Scientist: The chemical problem here is crowding. This surface sets acids and bases close together, with greasy side chains between them, so a charge that helps in one spot may be repelled a few residues away. How should a binder's side chains be arranged? The target is a DNA-binding protein from Dysosmobacter, possibly just one domain of it.

Target: MSESRYYRDNLADILEFTEGRHLLSLEDVRRFTGIKKYSTLKNRFPFNGSKISAATLARSLSEVSK

The binder is an antibody Fv, a heavy-chain and a light-chain variable domain, each numbered straight through from its first residue.

Starting design: VH: QVQLVQSGAEVKKPGASVKLSCKASGFTFRKYVISWVRQAPGQGLEWMGEINPRFGVTNYAQKFQGRVTITADTSTSTAYMELSSLRSEDTAVYYCARQEIIYIPSSGDSWAELFQSWGQGTLVTVSS VL: DIQMTQSPSSLSASVGDKVTITCHASQGISDYLAWYQQKPGKAPKPLIYAADILQSGVPSRFSGGGSGADYTLTISSLQPEDFATYYCQQYNEDLFTFGQGTKVEIK

Structure prediction before any mutation:
């Protein structure tokens, strides 16, 4: 599958999960992924402080799916 | 309509393992966490663990750590739970359940979690 | 793990009675609490989440209350279909735990 298709699917899933919110907290990502430890989340995803954009998260998830 | 259909009843001897299945339909399987909850005869509910099928992330109750393995096959929309080193106290009805995660904006952007949809349950009997 | 203790373990009541069930958590759970109803031979069904929000389709005679570590489920006027076992469940930690259950029986 192309990187664009993974990205669009991931972004749609995230926005459905957050009911349209484009800025996600550590708690949002913890509940979306099932990864419980905040330190693991911060190491795995490029948070800016305690926040990450839906677009950045979707991009990060698409690279892992490769 | 959301459905979770579980495999049939099992009879096992102590020391054996059992692997149960939970076939999902009526929703996009990879998008939802699936939990396993058991109930011994005349007893309460006991959460065993969960899987996020999209990411393969699992979490297990401490009591079952080392004995339980939960897996998912997204191509067949099926979750599995395997319990090893069975004992008589493992005799129970085992349920799979789809986790609902609900956003609550009025409570300061908090989340609620509950088990909305359950399978029919699978009786596992462990006897010598 | 957060331990959940329900009280009472069982009770006998008549149709029309007010029933109150309590649930104590071993630490504060910040209203991350759900209540379930289970009838014999059936899977549990959710009644209340976030301590006091009724699930869609649940009759208004059910209400939830409490905060911190101590929560209640109240049935204001018991109906024949309400004779069941009730469970609280916390979701505050990354693991879920249920109370041991409260069986509500016909007097």
């Amino acid at each position: 599958m192309s990187e664009s298709r993974y990205y669009r699917d991931n972004l749609a899933d995230i926005l459905e999960f957050t009911e349209g919110r484009h800025l996600l907290s550590l708690e949002d990502v913890r509940r979306f992924t099932g990864i419980k430890k905040y330190s693991t989340l911060k190491n795995r995803f490029p948070f800016n402080g305690s926040k990450i954009s839906a677009a950045t998260l979707a991009r990060s998830l698409s690279e892992v799916s490769k | 309509q959301v459905q979770l259909v579980q495999s049939g009843a099992e009879v096992k001897k102590p020391g054996a393992s059992v692997k149960l299945s939970c076939k999902a339909s009526g929703f996009t399987f990879r998008k939802y966490v699936i939990s396993w909850v058991r109930q011994a005869p005349g007893q309460g509910l006991e959460w065993m663990g969960e899987i996020n099928p999209r990411f393969g992330v699992t979490n297990y109750a401490q009591k079952f750590q080392g004995r339980v393995t939960i897996t998912a096959d997204t191509s067949t929309s099926t979750a599995y739970m395997e319990l090893s080193s069975l004992r008589s106290e493992d005799t129970a009805v085992y349920y799979c359940a789809r986790q609902e995660i609900i956003y609550i904006p009025s409570s300061g952007d908090s989340w609620a979690e509950l088990f909305q949809s359950w399978g029919q349950g699978t009786l596992v009997t462990v006897s010598s | 793990d957060i331990q959940m203790t329900q009280s009472p373990s069982s009770l006998s009541a008549s149709v029309g009675d007010k029933v109150t069930i309590t649930c104590h958590a071993s630490q504060g759970i910040s209203d991350y609490l759900a209540w379930y109803q289970q009838k014999p031979g059936k899977a549990p069904k959710p009644l209340i989440y976030a301590a006091d929000i009724l699930q869609s389709g649940v009759p208004s005679r059910f209400s939830g209350g409490g905060s911190g570590a101590d929560y209640t489920l109240t049935i204001s006027s018991l109906q024949p279909e309400d004779f069941a076992t009730y469970y609280c469940q916390q979701y505050n930690e990354d693991l879920f735990t249920f109370g041991q259950g409260t069986k509500v029986e016909i007097k």

Colleague: One caution first: the structures and the verdicts on binding all come from computed predictions, and nothing here has been measured. The site is mostly helical. Target D13, E16, E19 and D28 bring negative charge, R21, R31 and K36 bring positive charge, and F17, F32 and L61 are the greasy part.

Scientist: Take the first design: heavy-chain N to Y at position 52 and Y to S at position 103. Is that pair something I'd regret ordering, binding-wise?

Colleague: Not really; predicted binding is about unchanged, and the working design stays as it is. N52, in CDR-H2, hydrogen-bonds through its side chain to the backbone of target F32 and T33. Y52 gives that up but packs against F32, T33 and G34. In CDR-H3, Y103 lies on target E19 and R21 and hydrogen-bonds to R21, while S103 only grazes E19. Perhaps the new aromatic packing offsets what the small serine loses.

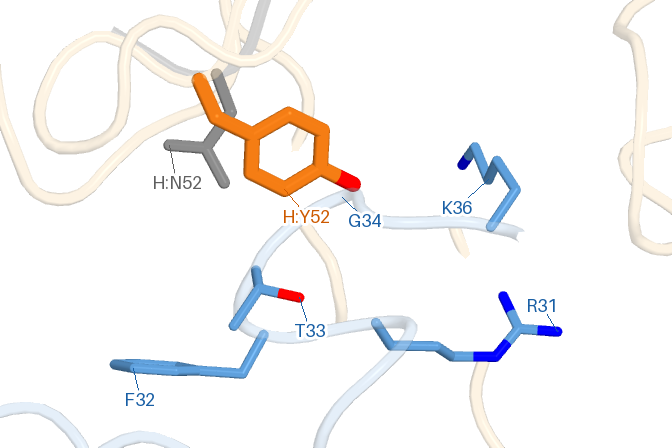
Close-up of heavy-chain N to Y at position 52, old side chain gray and new one orange, with target R31, F32, T33, G34 and K36 in blue. These views use one predicted model apiece and draw its polar contacts as dashes; the description keeps to bonds found in a majority of the models.

Scientist: Next, heavy-chain F to P at position 55, with light-chain Y to L at position 91 and D to S at position 94. Worth it?

Colleague: Probably not; binding is predicted to fall a long way, so none of the three is kept. Heavy-chain F55 packs on target F32, T33 and L61, and light-chain D94 rests against K36. Light-chain Y91 has only slight contact with R31. The prediction doesn't place this variant reliably, so it has no new contacts to read. Losing the broad aromatic ring at 55 is a plausible cause, but the three substitutions can't be separated.

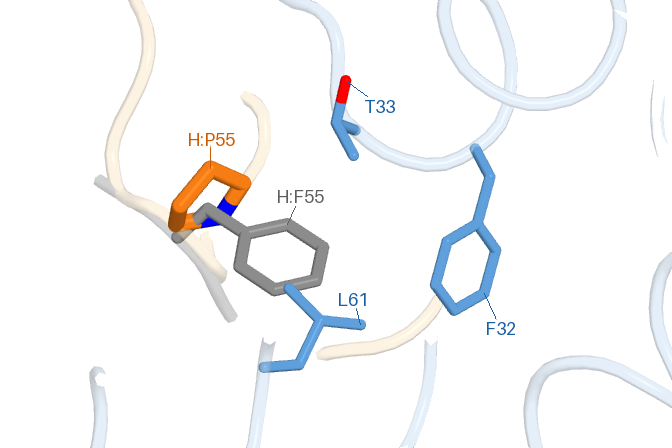
Close-up of heavy-chain F to P at position 55, laid onto the earlier design's pose, with target F32, T33 and L61.

Scientist: Which direction does binding move with three heavy-chain substitutions, V to F at position 33, R to K at position 54 and V to I at position 57?

Colleague: Upward, and by a large margin in the predictions; all three join the working design. V33, in CDR-H1, has no steady target contact, whereas F33 packs on target F32, T33 and G34. I57 keeps V57's contacts with G34 and I35 and adds T33. K54 repeats what R54 does, a hydrogen bond to N10 and a salt bridge to D13. Nearby, K31 loses its salt bridge to D13 and packs on E16. The added greasy contact probably helps, though the gain belongs to the trio.

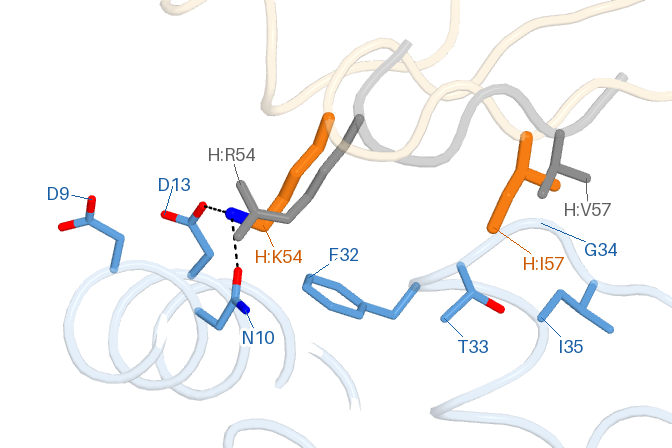
Close-up of heavy-chain R to K at position 54 and V to I at position 57, with target D9, N10, D13, F32, T33, G34 and I35.

Scientist: Does this one reduce binding to the target: heavy-chain R to V at position 30 and Y to D at position 103, plus light-chain L to A at position 95?

Colleague: Yes, the predicted loss is large, and the working design stands. R30, in CDR-H1, forms a salt bridge with target D13, and Y103 packs on R21. Light-chain L95 has only marginal contact with K36. The variant's own placement is too uncertain to describe. Valine can't replace arginine's positive charge opposite D13, which may be part of the trouble, but the substitutions came together.

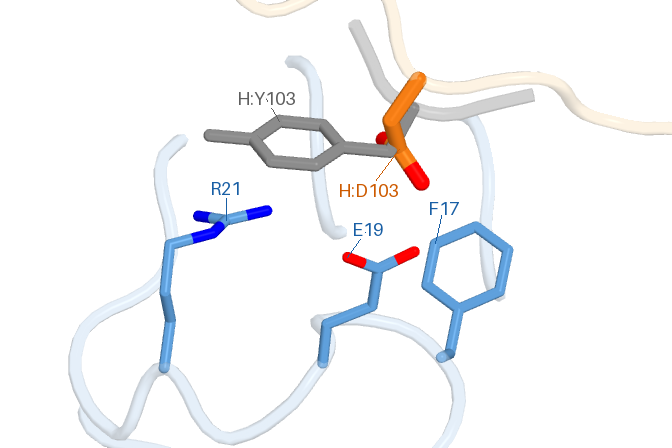
Close-up of heavy-chain Y to D at position 103, laid onto the earlier design's pose, with target F17, E19 and R21.

Scientist: Characterise the binding outcome of heavy-chain N to S at position 52 with W to Y at position 111.

Colleague: Impaired binding, by the prediction, and plainly so; neither is carried forward. S52 loses N52's hydrogen bond to the backbone of target F32 and T33 and has little contact left. Y111 does well on paper: it keeps W111's packing on F17, D28 and R31 and its hydrogen bond to D28, then adds packing on E27 and a hydrogen bond to R21. The weak spot may be 52, since serine, unlike the tyrosine tried there, brings no packing to compensate. The pair doesn't prove it.

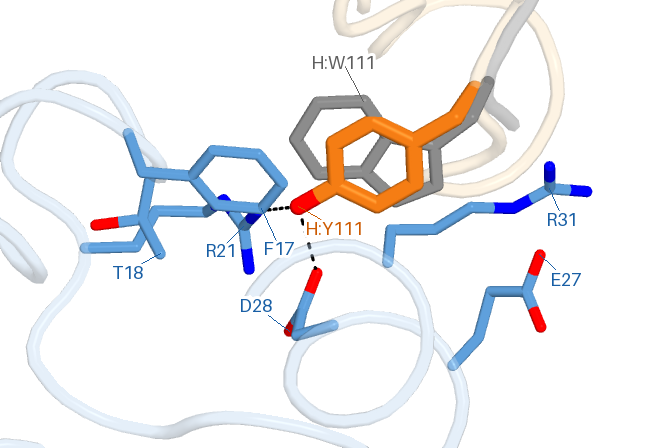
Close-up of heavy-chain W to Y at position 111, with target F17, T18, R21, E27, D28 and R31.

Scientist: How does heavy-chain R to Y at position 30 with F to D at position 33 compare with the working design?

Colleague: It probably underperforms it, by a wide margin, so R30 and F33 stay. R30 pairs with target D13, and F33 packs on F32, T33 and G34. No dependable pose comes back for the variant. Aspartate is small and charged, a poor stand-in for a ring lying against F32, which may explain some of the fall. How much comes from position 30 is unclear.

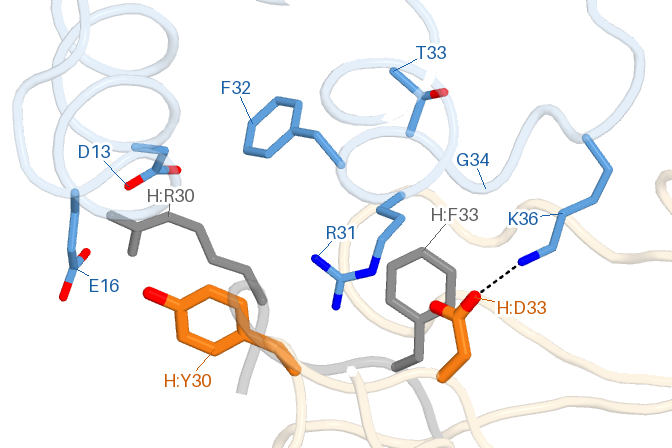
Close-up of heavy-chain F to D at position 33 and R to Y at position 30, with target D13, E16, R31, F32, T33, G34 and K36.

Scientist: Heavy-chain D to Y at position 109, alone. Would I regret ordering it?

Colleague: No, predicted binding improves, and Y109 enters the working design. D109, in CDR-H3, makes salt bridges with target R21 and K51, but it also sits close to D28, another acid. Y109 has no steady target contact at all. So the gain isn't from new contacts; relief from the repulsion with D28 is a reasonable inference, and it would have to outweigh two lost salt bridges.

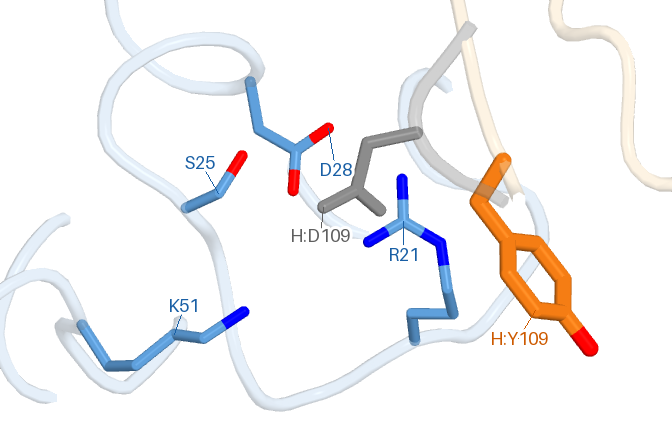
Close-up of heavy-chain D to Y at position 109, with target R21, S25, D28 and K51.

Scientist: Now heavy-chain K to N at position 31, F to W at position 33 and I to T at position 57. Worth it?

Colleague: Probably not; a large drop in binding is predicted, and the working design is kept. K31 packs on target E16 and forms a salt bridge with it, F33 covers F32, T33 and G34, and I57 covers T33, G34 and I35. The variant can't be placed with confidence. Asparagine lacks the charge that suits E16, and threonine is smaller and more polar than isoleucine. Either could hurt, and tryptophan's larger size can't be judged separately.

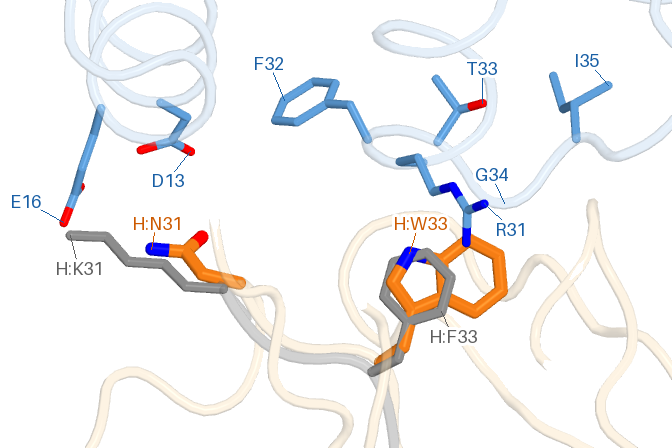
Close-up of heavy-chain F to W at position 33 and K to N at position 31, laid onto the earlier design's pose, with target D13, E16, R31, F32, T33, G34 and I35.

Scientist: Which way does binding go with heavy-chain K to R at position 31 and I to V at position 101, plus light-chain Y to H at position 91?

Colleague: Nowhere; it stays about flat in the predictions, and the working design doesn't change. R31 keeps the positive charge and forms salt bridges with both target D13 and E16. V101 is shorter than I101, which packs on F17 and R31, and it only brushes F17. Light-chain H91 touches R31 as lightly as Y91 does. The better charge pairing may balance the thinner contact at 101.

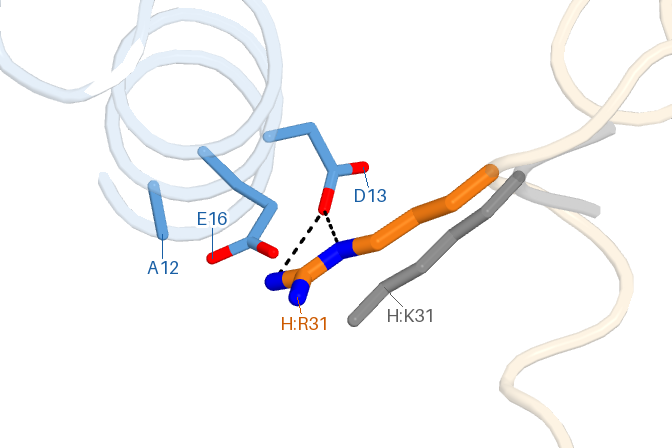
Close-up of heavy-chain K to R at position 31, with target A12, D13 and E16.

Scientist: Does heavy-chain F to L at position 55 with I to F at position 101 reduce binding?

Colleague: No, it is predicted to increase it, and both substitutions are carried forward. L55 still packs on target L61 but trades F32 for T33, while K54 picks up packing on F32. F101 touches the same residues as I101, F17 and R31. An aromatic ring beside F17 is a sensible match, though the pair doesn't show which substitution brings the gain.

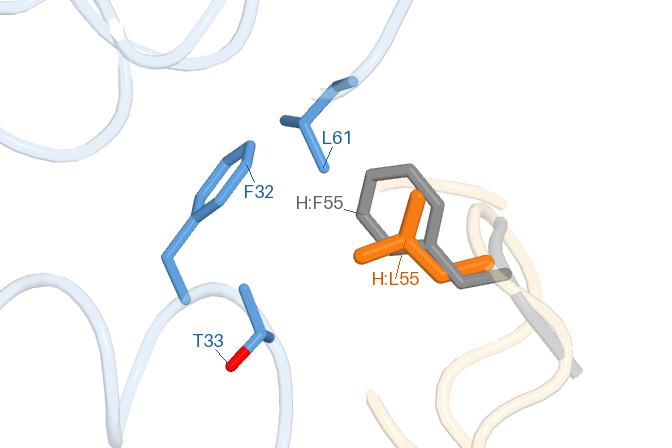
Close-up of heavy-chain F to L at position 55, with target F32, T33 and L61.

Scientist: Characterise the outcome of heavy-chain R to E at position 30, by itself.

Colleague: Severely impaired binding, as predicted, so R30 stays. R30's salt bridge with target D13 disappears, and E30 finds no steady contact. K54 also loses its packing on D13, while F33 gains some on T33. The likely reason is simple: the substitution puts a negative charge where the target already has one. With nothing else altered, the fall belongs to this position.

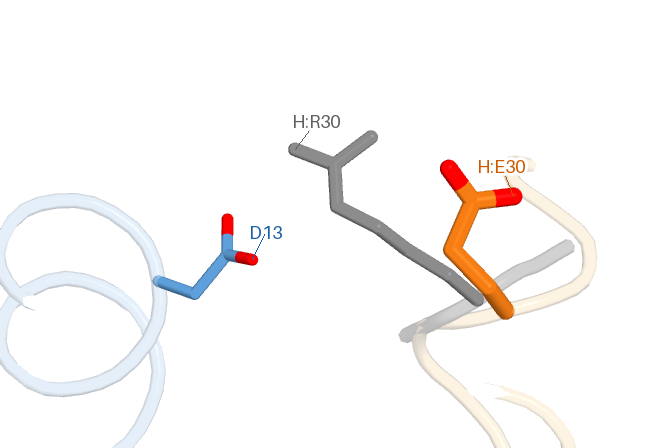
Close-up of heavy-chain R to E at position 30, with target D13.

Scientist: And heavy-chain L to K at position 55 and F to N at position 101, with light-chain E to Y at position 93, against the working design?

Colleague: It probably underperforms by far, and nothing is kept. L55 packs on target T33 and L61, F101 on F17 and R31, and light-chain E93 hardly meets the target's own R30. The variant has no trustworthy pose. Both heavy-chain substitutions put a polar or charged side chain where a greasy one packs, which may well be the cause, though their shares are unknown.

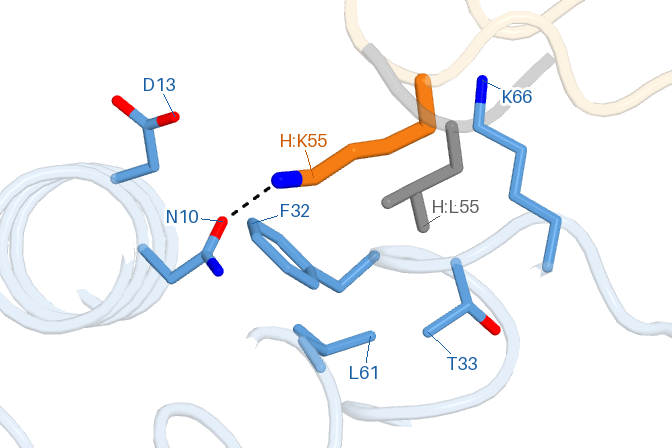
Close-up of heavy-chain L to K at position 55, with target N10, D13, F32, T33, L61 and K66.

Scientist: Light-chain E to Q at position 93, alone. Any regrets?

Colleague: Not really; predicted binding is about the same, and E93 remains. Glutamine removes the negative charge at nearly the same size, and the faint contact with the target's R30 persists. A residue so far out at the edge probably has little influence.

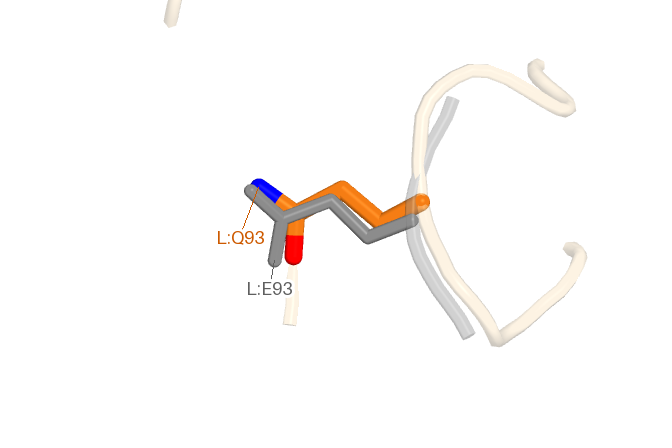
Close-up of light-chain E to Q at position 93, with no target residue near enough to be drawn.

Scientist: Heavy-chain Y to E at position 103, alone. Worth it?

Colleague: Probably not; binding is predicted to fall steeply, and Y103 stays. Y103 packs on target R21. E103 loses that and brings its negative charge near E19. Repulsion between the two acids is the likely reason, and here a single substitution accounts for the whole drop.

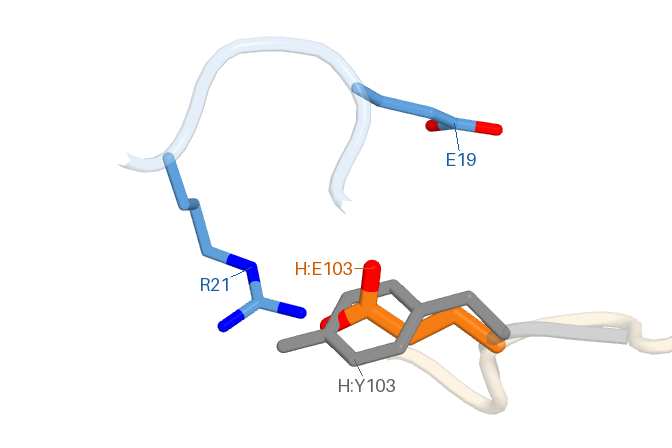
Close-up of heavy-chain Y to E at position 103, with target E19 and R21.

Scientist: Which direction for three heavy-chain substitutions, L to F at position 55, I to Q at position 57 and G to A at position 108?

Colleague: Downward, and far, in the predictions; the working design is untouched. F55 packs on target F32 and L61. Q57 keeps G34 and I35 but loses T33, and position 108 has no steady contact before or after. F33 and K54 both lose their packing on F32, and light-chain D94 comes away from K36. Polar glutamine in isoleucine's place is one suspect, but these contacts don't fully explain so large a fall.

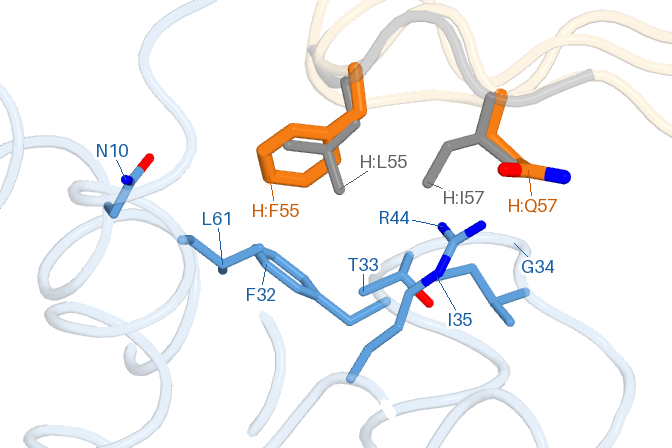
Close-up of heavy-chain I to Q at position 57 and L to F at position 55, with target N10, F32, T33, G34, I35, R44 and L61.

Scientist: Does heavy-chain Y to F at position 103 reduce binding?

Colleague: No, predicted binding holds about level, and the working design keeps Y103. F103 packs on target R21 just as Y103 does. The only thing removed is the hydroxyl, so the ring probably matters more than that group.

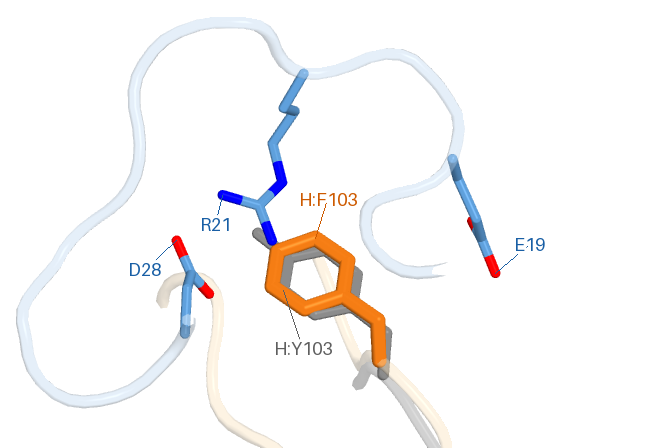
Close-up of heavy-chain Y to F at position 103, with target E19, R21 and D28.

Scientist: Where does that leave the best design?

Colleague: It is the start plus six heavy-chain substitutions: V to F at position 33, R to K at position 54, F to L at position 55, V to I at position 57, I to F at position 101 and D to Y at position 109. It is predicted to bind far better than the start.

Best design: VH: QVQLVQSGAEVKKPGASVKLSCKASGFTFRKYFISWVRQAPGQGLEWMGEINPKLGITNYAQKFQGRVTITADTSTSTAYMELSSLRSEDTAVYYCARQEFIYIPSSGYSWAELFQSWGQGTLVTVSS VL: DIQMTQSPSSLSASVGDKVTITCHASQGISDYLAWYQQKPGKAPKPLIYAADILQSGVPSRFSGGGSGADYTLTISSLQPEDFATYYCQQYNEDLFTFGQGTKVEIK

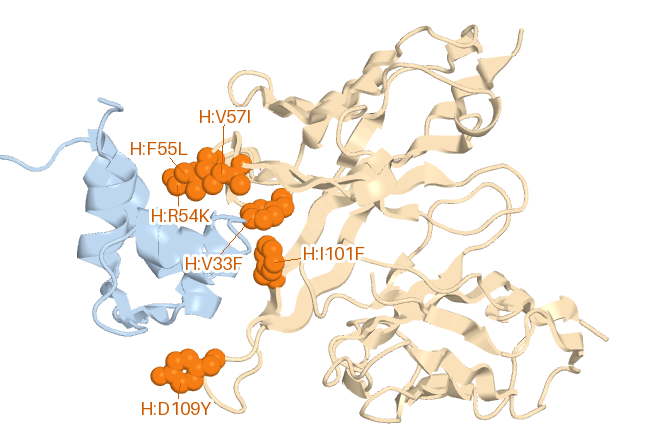
The whole final complex, target pale blue and binder pale orange, with the side chains that differ from the start as orange spheres.

Scientist: So what does this target want from a binder?

Colleague: The predictions favor positive charge on the heavy chain facing target D13 and E16. R30 is the clearest case, since glutamate there is costly on its own. K31 and K54 do similar work, and lysine and arginine both seem acceptable at each.

Around F32, T33 and L61 they favor greasy side chains: phenylalanine at 33, leucine or phenylalanine at 55, isoleucine at 57. Polar, charged or proline replacements there appear only in designs that fall, always alongside other substitutions. Phenylalanine at 101 suits F17, with the same doubt about shared credit. N52 and W111 look worth keeping, though they were weakened only as a pair.

Avoid acids near the target's own acids. Glutamate at 103, by E19, is costly alone, while tyrosine and phenylalanine serve equally well there. Removing the aspartate at 109, near D28, helps. Acids belong opposite bases: E50 and light-chain D94 meet K36, and E113 meets R31. E50 and E113 were never varied, so their value is inferred from contacts alone. Light-chain position 93 seems free to change.